A helical minibinder against ribosomal protein eL22

The target is large ribosomal subunit protein eL22, from Bilateria: MTQCGVSFRIYRVVVNNVRPSAIKTGGKKKKQALKFTLDCTHPVEDGIMDAANFEQFLQERIKVNGKAGNLGGGVVSIERSKSKISVNSEVPFSKRYLKYLTKKYLKKNNLRDWLRVVANTKESYELRYFQINQDEEEEEDED

The starting design is a 72-residue minibinder: NLAEATMRIFKRIRRIIRRIIRRLIKMIKKMGGSSSERRIVSAYLRIALAMQKIANKMIEDHRKKYGLPPDQ

Structure prediction before any mutation:
């Protein structure tokens, strides 16, 4: 490999050499393997929500032992497959906490009035548009 | 007074925008799947949501400037 040819495929050195290892040592004797999934398909397909942005928000806001921003040093991991976000945890992590953080994200992005966090299964949530007909009754209440 | 009258105008504009958003969401829910019509409606929804964000900011900025109580 010559010095010239090294240049532009090289940036992957920085990217890839970080990876493989420590995150997957989840083989420790963890109390549980918790996985919660949040399906953001509807708002992401409609272009009103950015799944990568939401993933980053979760990485910054999830607290482990009172400390946010580092996912407890790897005991919590977040994966995104297109429009679905999965949170894996080796420590106690509540489904309600994921719902809470999701609602904060929706409010930050002015989407809270239009999207509802709905439990699909015991281990999953989905973002759905609100049932609209119940939100219409307030339009002529002032004057 | 003028500050309160202006606030009422901003809130009416926001209400109109929210009504538009509700209609667009109703349309999207009826379409179900991906289609060219849905993409058009989704584009309008993105615009309407941006307008809502602006209206919310206008209302909040005006409320703070004149010391008006928060609604809701």
């Amino acid at each position: 490999m010559t010095q010239c040819g090294v240049s532009f495929r090289i940036y992957r050195v920085v990217v890839n050499n970080v990876r493989p290892s420590a995150i997957k040592t989840g083989g420790k004797k963890k109390k549980q393997a918790l996985k919660f999934t949040l399906d953001c398909t509807h708002p992401v397909e409609d272009g009103i929500m950015d799944a990568a942005n939401f993933e980053q928000f979760l990485q910054e806001r999830i607290k482990v032992n009172g400390k946010a921003g580092n996912l407890g040093g790897g005991v919590v991991s977040i994966e995104r497959s297109k429009s679905k976000i999965s949170v894996n945890s080796e420590v106690p992590f509540s489904k309600r906490y994921l719902k809470y953080l999701t609602k904060k994200y929706l409010k930050k992005n002015n989407l809270r009035d239009w999207l509802r966090v709905v439990a699909n299964t015991k281990e999953s949530y989905e973002l759905r548009y609100f049932q609209i007909n119940q939100d219409e009754e307030e339009e002529e209440d002032e004057d | 007074n003028l500050a309160e009258a202006t606030m009422r105008i901003f809130k009416r504009i926001r209400r109109i925008i929210r009504r538009i958003i509700r209609r667009l969401i109703k349309m999207i829910k009826k379409m179900g799947g991906s289609s060219s019509e849905r993409r058009i409606v989704s584009a309008y929804l993105r615009i309407a949501l941006a307008m809502q964000k602006i209206a919310n900011k206008m209302i909040e900025d005006h409320r703070k400037k004149y010391g008006l109580p928060p609604d809701q």

The site centres on target W114 and its loop neighbours N110, L111 and D113, together with a stretch from D46 to I48 and another from Y129 to I132. Two binder helices cover it. Helix 1 sets R18, I21, R22 and I25 against target W114 and continues toward target Y129 and I132. Helix 2 brings R38, S42 and R46 to target D46, L45 and L49 to target I48, and Q52 and K53 to target N110.

All structures and outcomes here are computed, and none is measured. Each variant is built on, and compared with, the best design so far, which I call the incumbent.

In terms of predicted binding, R38D makes the binder far inferior to the incumbent. Binder R38, on helix 2, forms a salt bridge with target D46. Aspartate puts a negative charge opposite that carboxylate, presumably turning attraction into repulsion, and the model can no longer place the binder reliably.

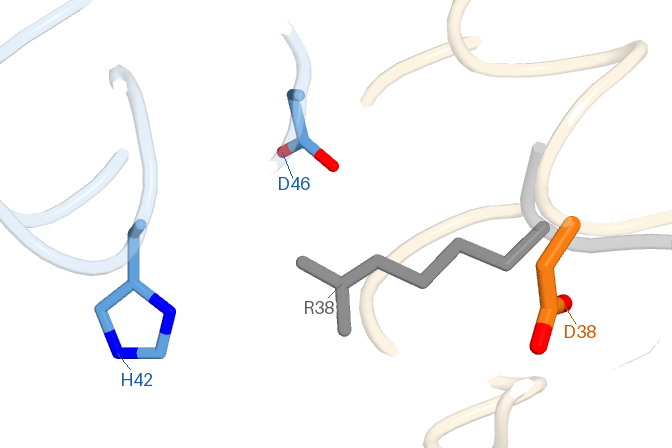
R38D laid onto the earlier design's pose, with the old side chain gray, the new one orange, and target H42 and D46 blue. The close-ups each come from a single predicted structure, whose polar contacts are dashed; some don't hold up in repeat predictions, and the text doesn't count them.

Once K53M is in the sequence, affinity is expected to be much lower. Binder K53, on helix 2, rests against target N110. Methionine keeps a long, flexible side chain but drops the charge, and no dependable complex emerges. The modest original contact does not explain so large a loss.

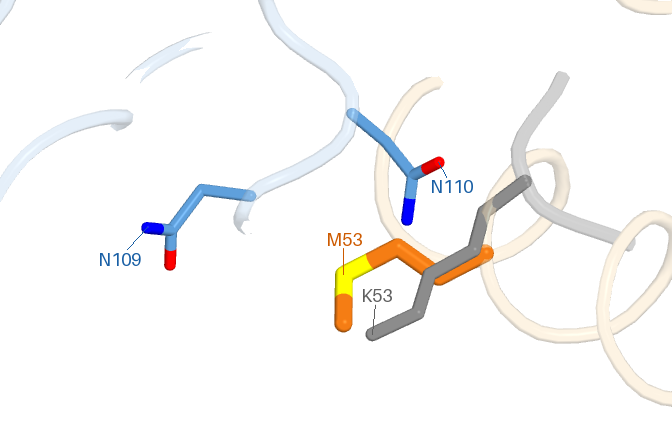
K53M beside target N109 and N110.

Variant R15K/R46L is predicted to be affinity-lowering. On helix 1, R15 has no steady partner, and the lysine only grazes target E139. On helix 2, binder R46 hydrogen-bonds to the backbone of target D46 and lies against G47, whereas leucine merely brushes target G47 and I48. Binder K29 also loses its hydrogen bond to the backbone of target F130. I suspect R46L, but the pair does not isolate it.

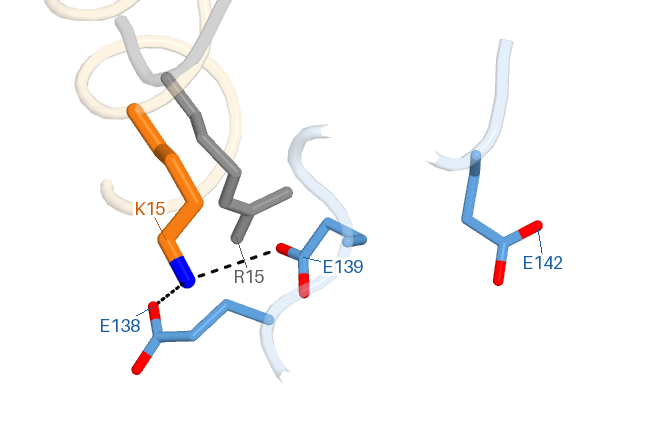
R15K with target E138, E139 and E142.

After N56V, the binder shows rough parity with the incumbent in modelled affinity. Binder N56, on helix 2, only skims target N110, and valine makes no lasting contact, so there seems little to lose. The mutation is not kept.

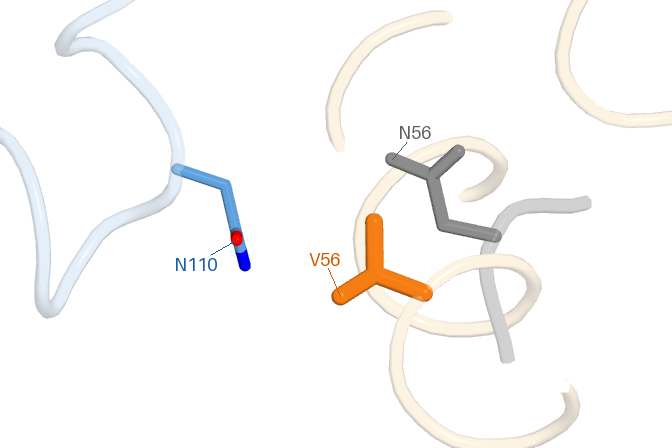
N56V near target N110.

R38S renders the binder much less potent in predicted binding. Serine is too short and lacks the charge to replace the salt bridge to target D46, and the binding mode becomes uncertain. Since serine is neutral, repulsion alone cannot account for the losses at this position; the missing arginine appears to be enough.

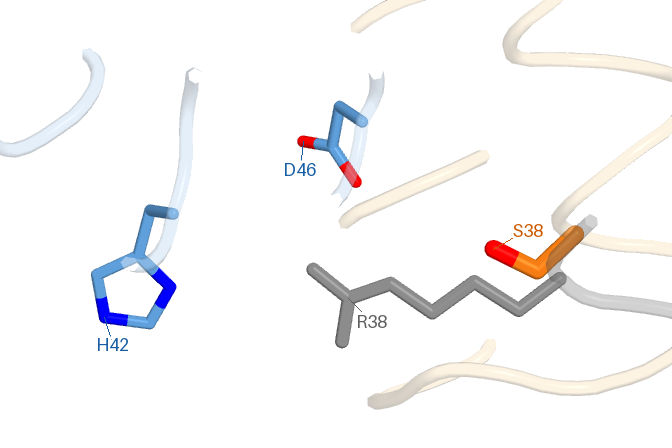
R38S with target H42 and D46.

I21Q is predicted to be strongly detrimental to binding. Binder I21, on helix 1, lies against the indole of target W114. Glutamine substitutes a polar amide for branched hydrocarbon, which is probably costly to bury there, and the model finds no convincing placement.

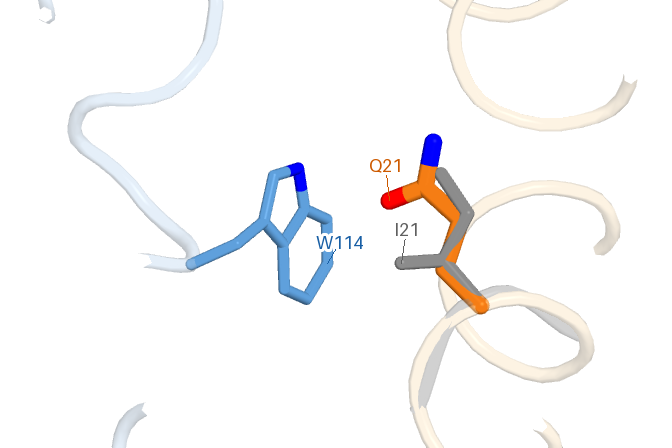
I21Q laid onto the earlier design's pose, next to target W114.

As a modelled binder, R38F is far inferior to the incumbent. Phenylalanine supplies bulk but no charge to pair with target D46, and again the complex is poorly defined. Acidic, small polar and aromatic replacements all fare badly, which points to the salt bridge as the thing that matters.

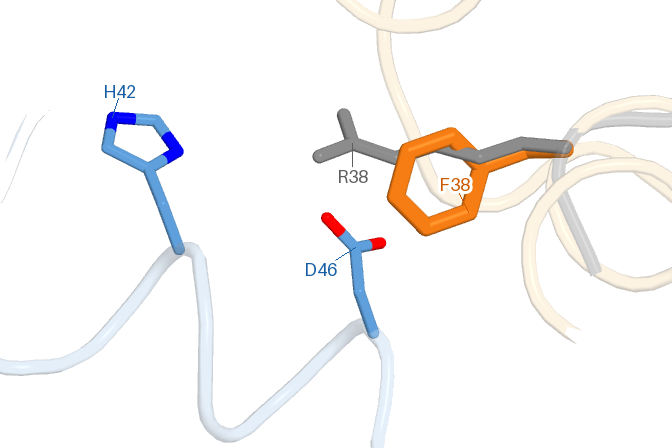
R38F laid onto the earlier design's pose, with target H42 and D46.

With L49A in the sequence, computed affinity is much lower. Binder L49, on helix 2, spans target I48 and L111. Alanine suits a helix but presumably leaves a hollow over this hydrophobic patch, and the binder no longer docks with any certainty.

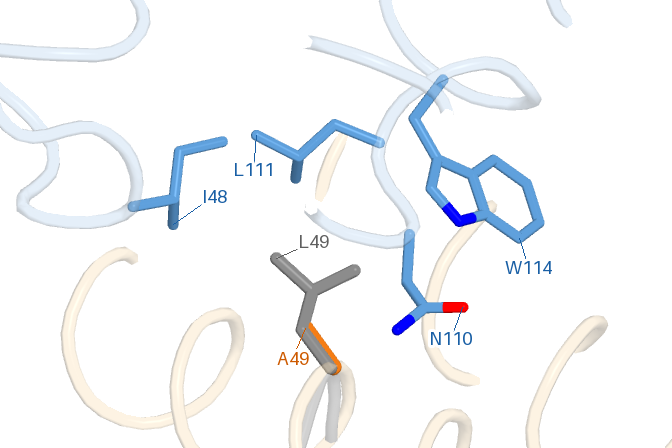
L49A laid onto the earlier design's pose, among target I48, N110, L111 and W114.

Variant Q52K comes out as sharply affinity-lowering in the prediction. Binder Q52, on helix 2, hydrogen-bonds to the backbone of target N110 and to target W114, and also leans on that tryptophan. With lysine there is no trustworthy structure. It cannot accept a hydrogen bond, and its charge may be unwelcome in this close fit.

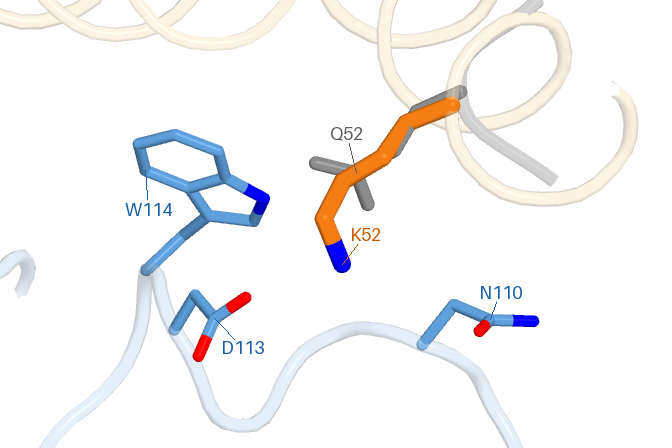
Q52K laid onto the earlier design's pose, with target N110, D113 and W114.

After S42I, the binder is expected to show a large loss in affinity. Binder S42, on helix 2, sits against target D46 and hydrogen-bonds to it. Isoleucine removes the hydroxyl and adds branched bulk beside the carboxylate. No reliable complex results, and this variant alone cannot separate those effects.

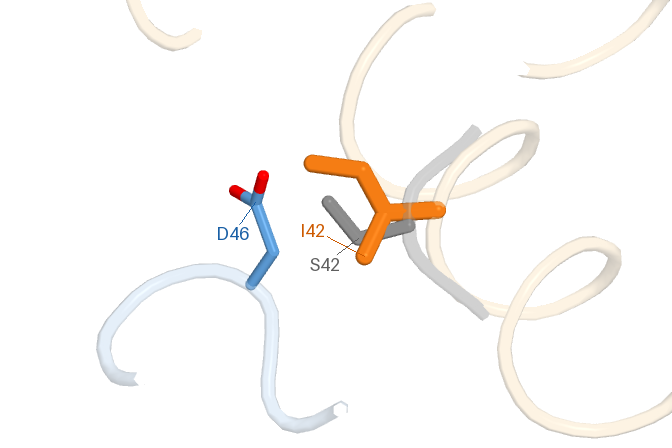
S42I beside target D46.

R22Y leaves the binder about as potent as the incumbent in predicted binding. On helix 1, R22 lies across target W114 and I132, while tyrosine instead contacts target Q131 and hydrogen-bonds to it. The trade appears to be even, and the starting design remains the incumbent.

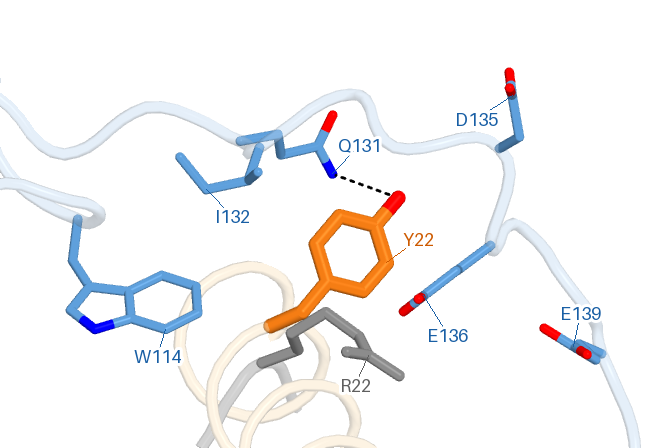
R22Y with target residues including W114, Q131 and I132.

S42A is predicted to be beneficial for binding, and it becomes the incumbent. Alanine still touches target D46, without the hydrogen bond. Elsewhere, binder I28 moves from target D46 to Y129, binder K29 loses its bond to the target F130 backbone, and binder K53 leaves target N110. The hydroxyl is evidently dispensable, so the trouble with isoleucine is more likely its size. Alanine may help by fitting a tight space while favoring the helix.

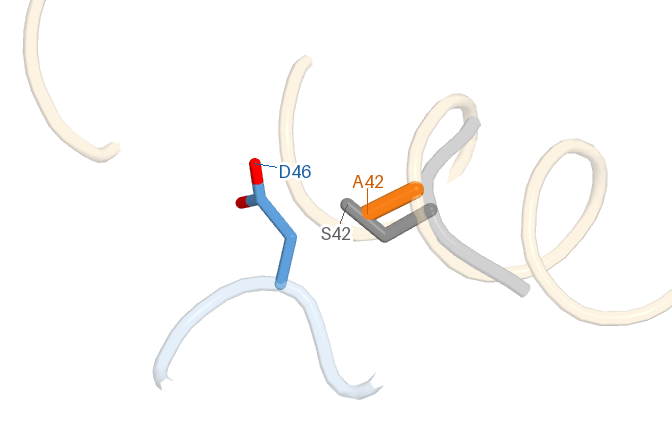
S42A beside target D46.

For binding the target, R18K/L49E is computed to be far inferior to the incumbent. Binder R18, on helix 1, forms a salt bridge with target D113 and flanks W114, while binder L49 covers target I48 and L111. The double mutant has no well-defined placement. Lysine keeps the positive charge, whereas glutamate brings a carboxylate to a hydrophobic patch, so L49E is the likelier cause, though neither is tested alone.

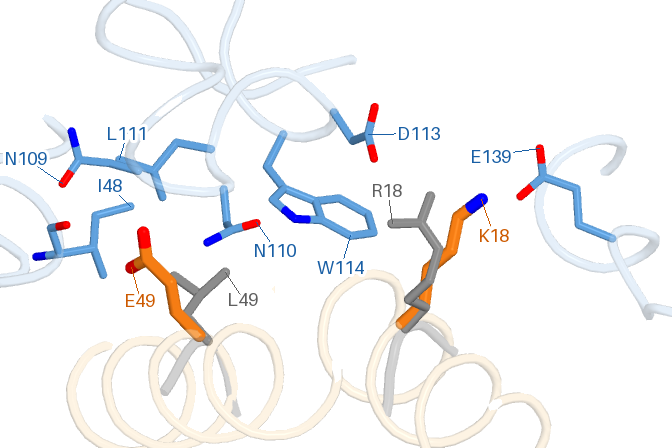
R18K/L49E laid onto the earlier design's pose, with target residues including I48, L111, D113 and W114.

Once I40E is in the sequence, predicted affinity is essentially unchanged. Neither side chain at this helix 2 position makes a steady contact with the target, which probably explains the tolerance for a new charge. Binder K53 regains its contact with target N110 to no evident benefit, and the incumbent stays.

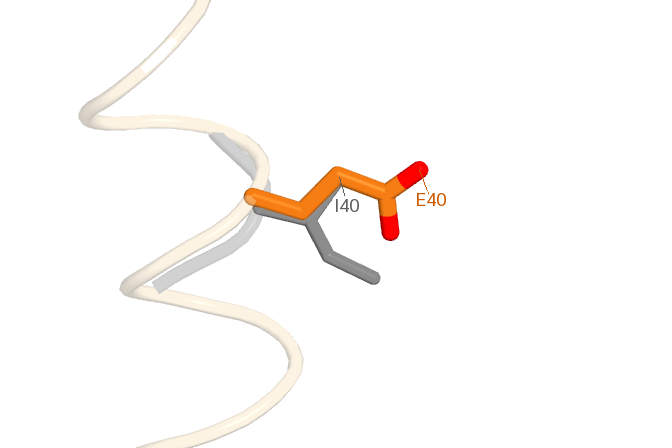
I40E, with no target residue close enough to be drawn.

Variant R23S/L49Y is modelled as strongly affinity-lowering. Binder R23, on helix 1, has no regular partner, whereas L49 fits against target I48 and L111. The model cannot settle on a complex. A tyrosine ring may be too large or too polar for the leucine's place, although an effect of serine on helix 1 cannot be excluded.

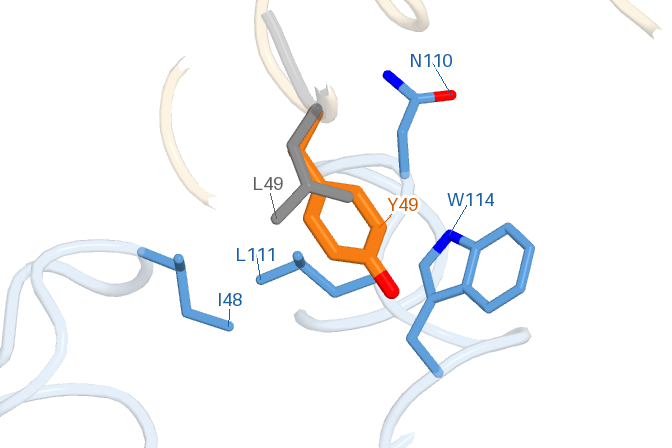
L49Y laid onto the earlier design's pose, among target I48, N110, L111 and W114.

After K26Y/K29N, the binder shows a predicted gain in affinity, and both mutations are carried forward with S42A. Both lie on helix 1. In the outgoing incumbent, K26 has no steady contact, and K29 lies against target Y129 and Q131, hydrogen-bonding to the latter. Now binder Y26 rests on target I132, and N29 trades the lysine's contacts for a hydrogen bond to the backbone of target F130. A ring on a hydrophobic side chain and a short amide on the main chain are both plausible gains, and the credit cannot be divided.

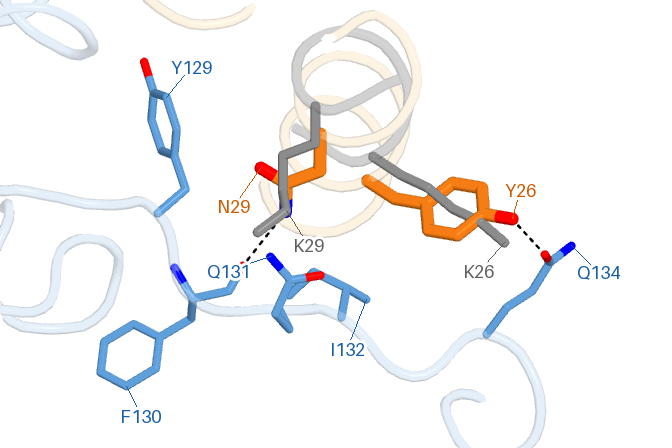
K26Y/K29N with target Y129, F130, Q131, I132 and Q134.

I25R renders the binder far less potent in computed binding. Binder I25, on helix 1, nestles among target W114, Y129 and I132. Arginine would have to fit a longer, charged side chain into this largely nonpolar cluster, which probably explains why no credible bound arrangement is found.

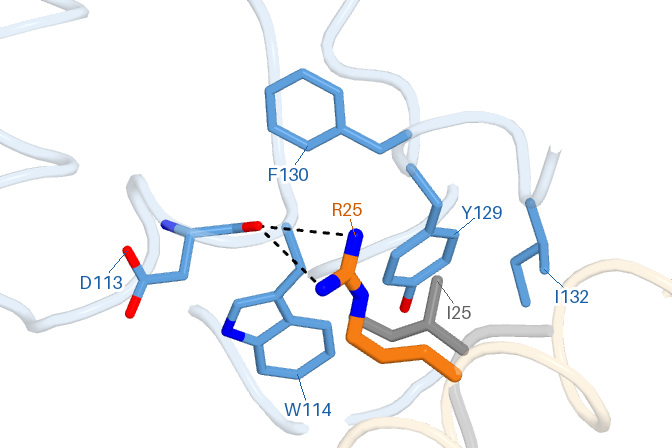
I25R with target D113, W114, Y129, F130 and I132.

Relative to the incumbent, Q52W is expected to benefit binding, and it is kept. Tryptophan retains the hydrogen bond to the backbone of target N110 and the contact with target W114. It gives up the hydrogen bond to W114 but adds packing against N110, while binder R18 loses its salt bridge to target D113. Taken with Q52K, this suggests that accepting a hydrogen bond is unnecessary here, and that the position favors a neutral donor with a broad surface.

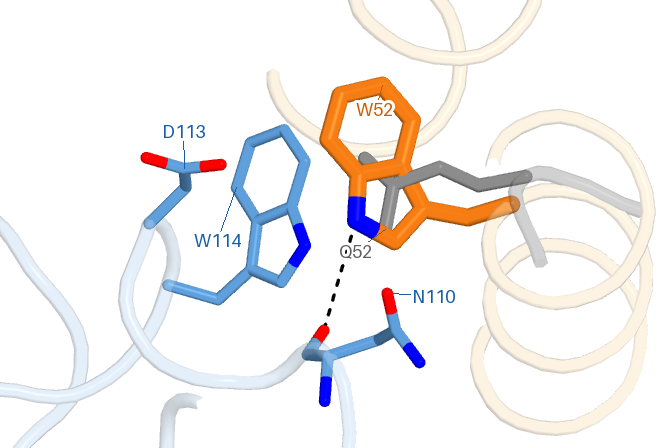
Q52W with target N110, D113 and W114.

The best design overall is S42A/K26Y/K29N/Q52W, which ranks far above the start in predicted binding. Its sequence is: NLAEATMRIFKRIRRIIRRIIRRLIYMINKMGGSSSERRIVAAYLRIALAMWKIANKMIEDHRKKYGLPPDQ

Its interface is modelled with confidence. In this complex, binder R18 stays against target W114 and forms a salt bridge with target E140, and binder N56 hydrogen-bonds to target N110.

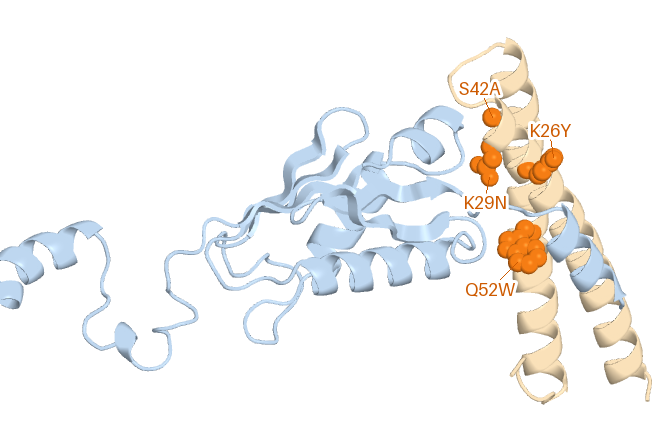
The whole final complex, with the target pale blue, the binder pale orange, and side chains that differ from the start as orange spheres.

What the predictions favor against eL22 is a close hydrophobic fit around target W114 and I48. That means isoleucine at binder positions 21 and 25 for the W114 side, and leucine at 49 for target I48 and L111, supported by binder I28 and L45, which are not varied here. At binder position 52 they favor tryptophan, which meets target W114 while bonding to the N110 backbone.

Around that core they favor binder R38 opposite target D46, a small residue at 42, preferably alanine, and retention of K53. Binder R46, with its bond to the target backbone, also looks worth keeping, and Y26 with N29 is favored as a pair for target I132 and the F130 backbone. Binder positions 22, 40 and 56 tolerate the replacements tried. The changes to avoid are polarity or charge in the hydrophobic core, a shortened side chain at 49, branched bulk at 42, lysine at 52, and loss of the positive charge at 38.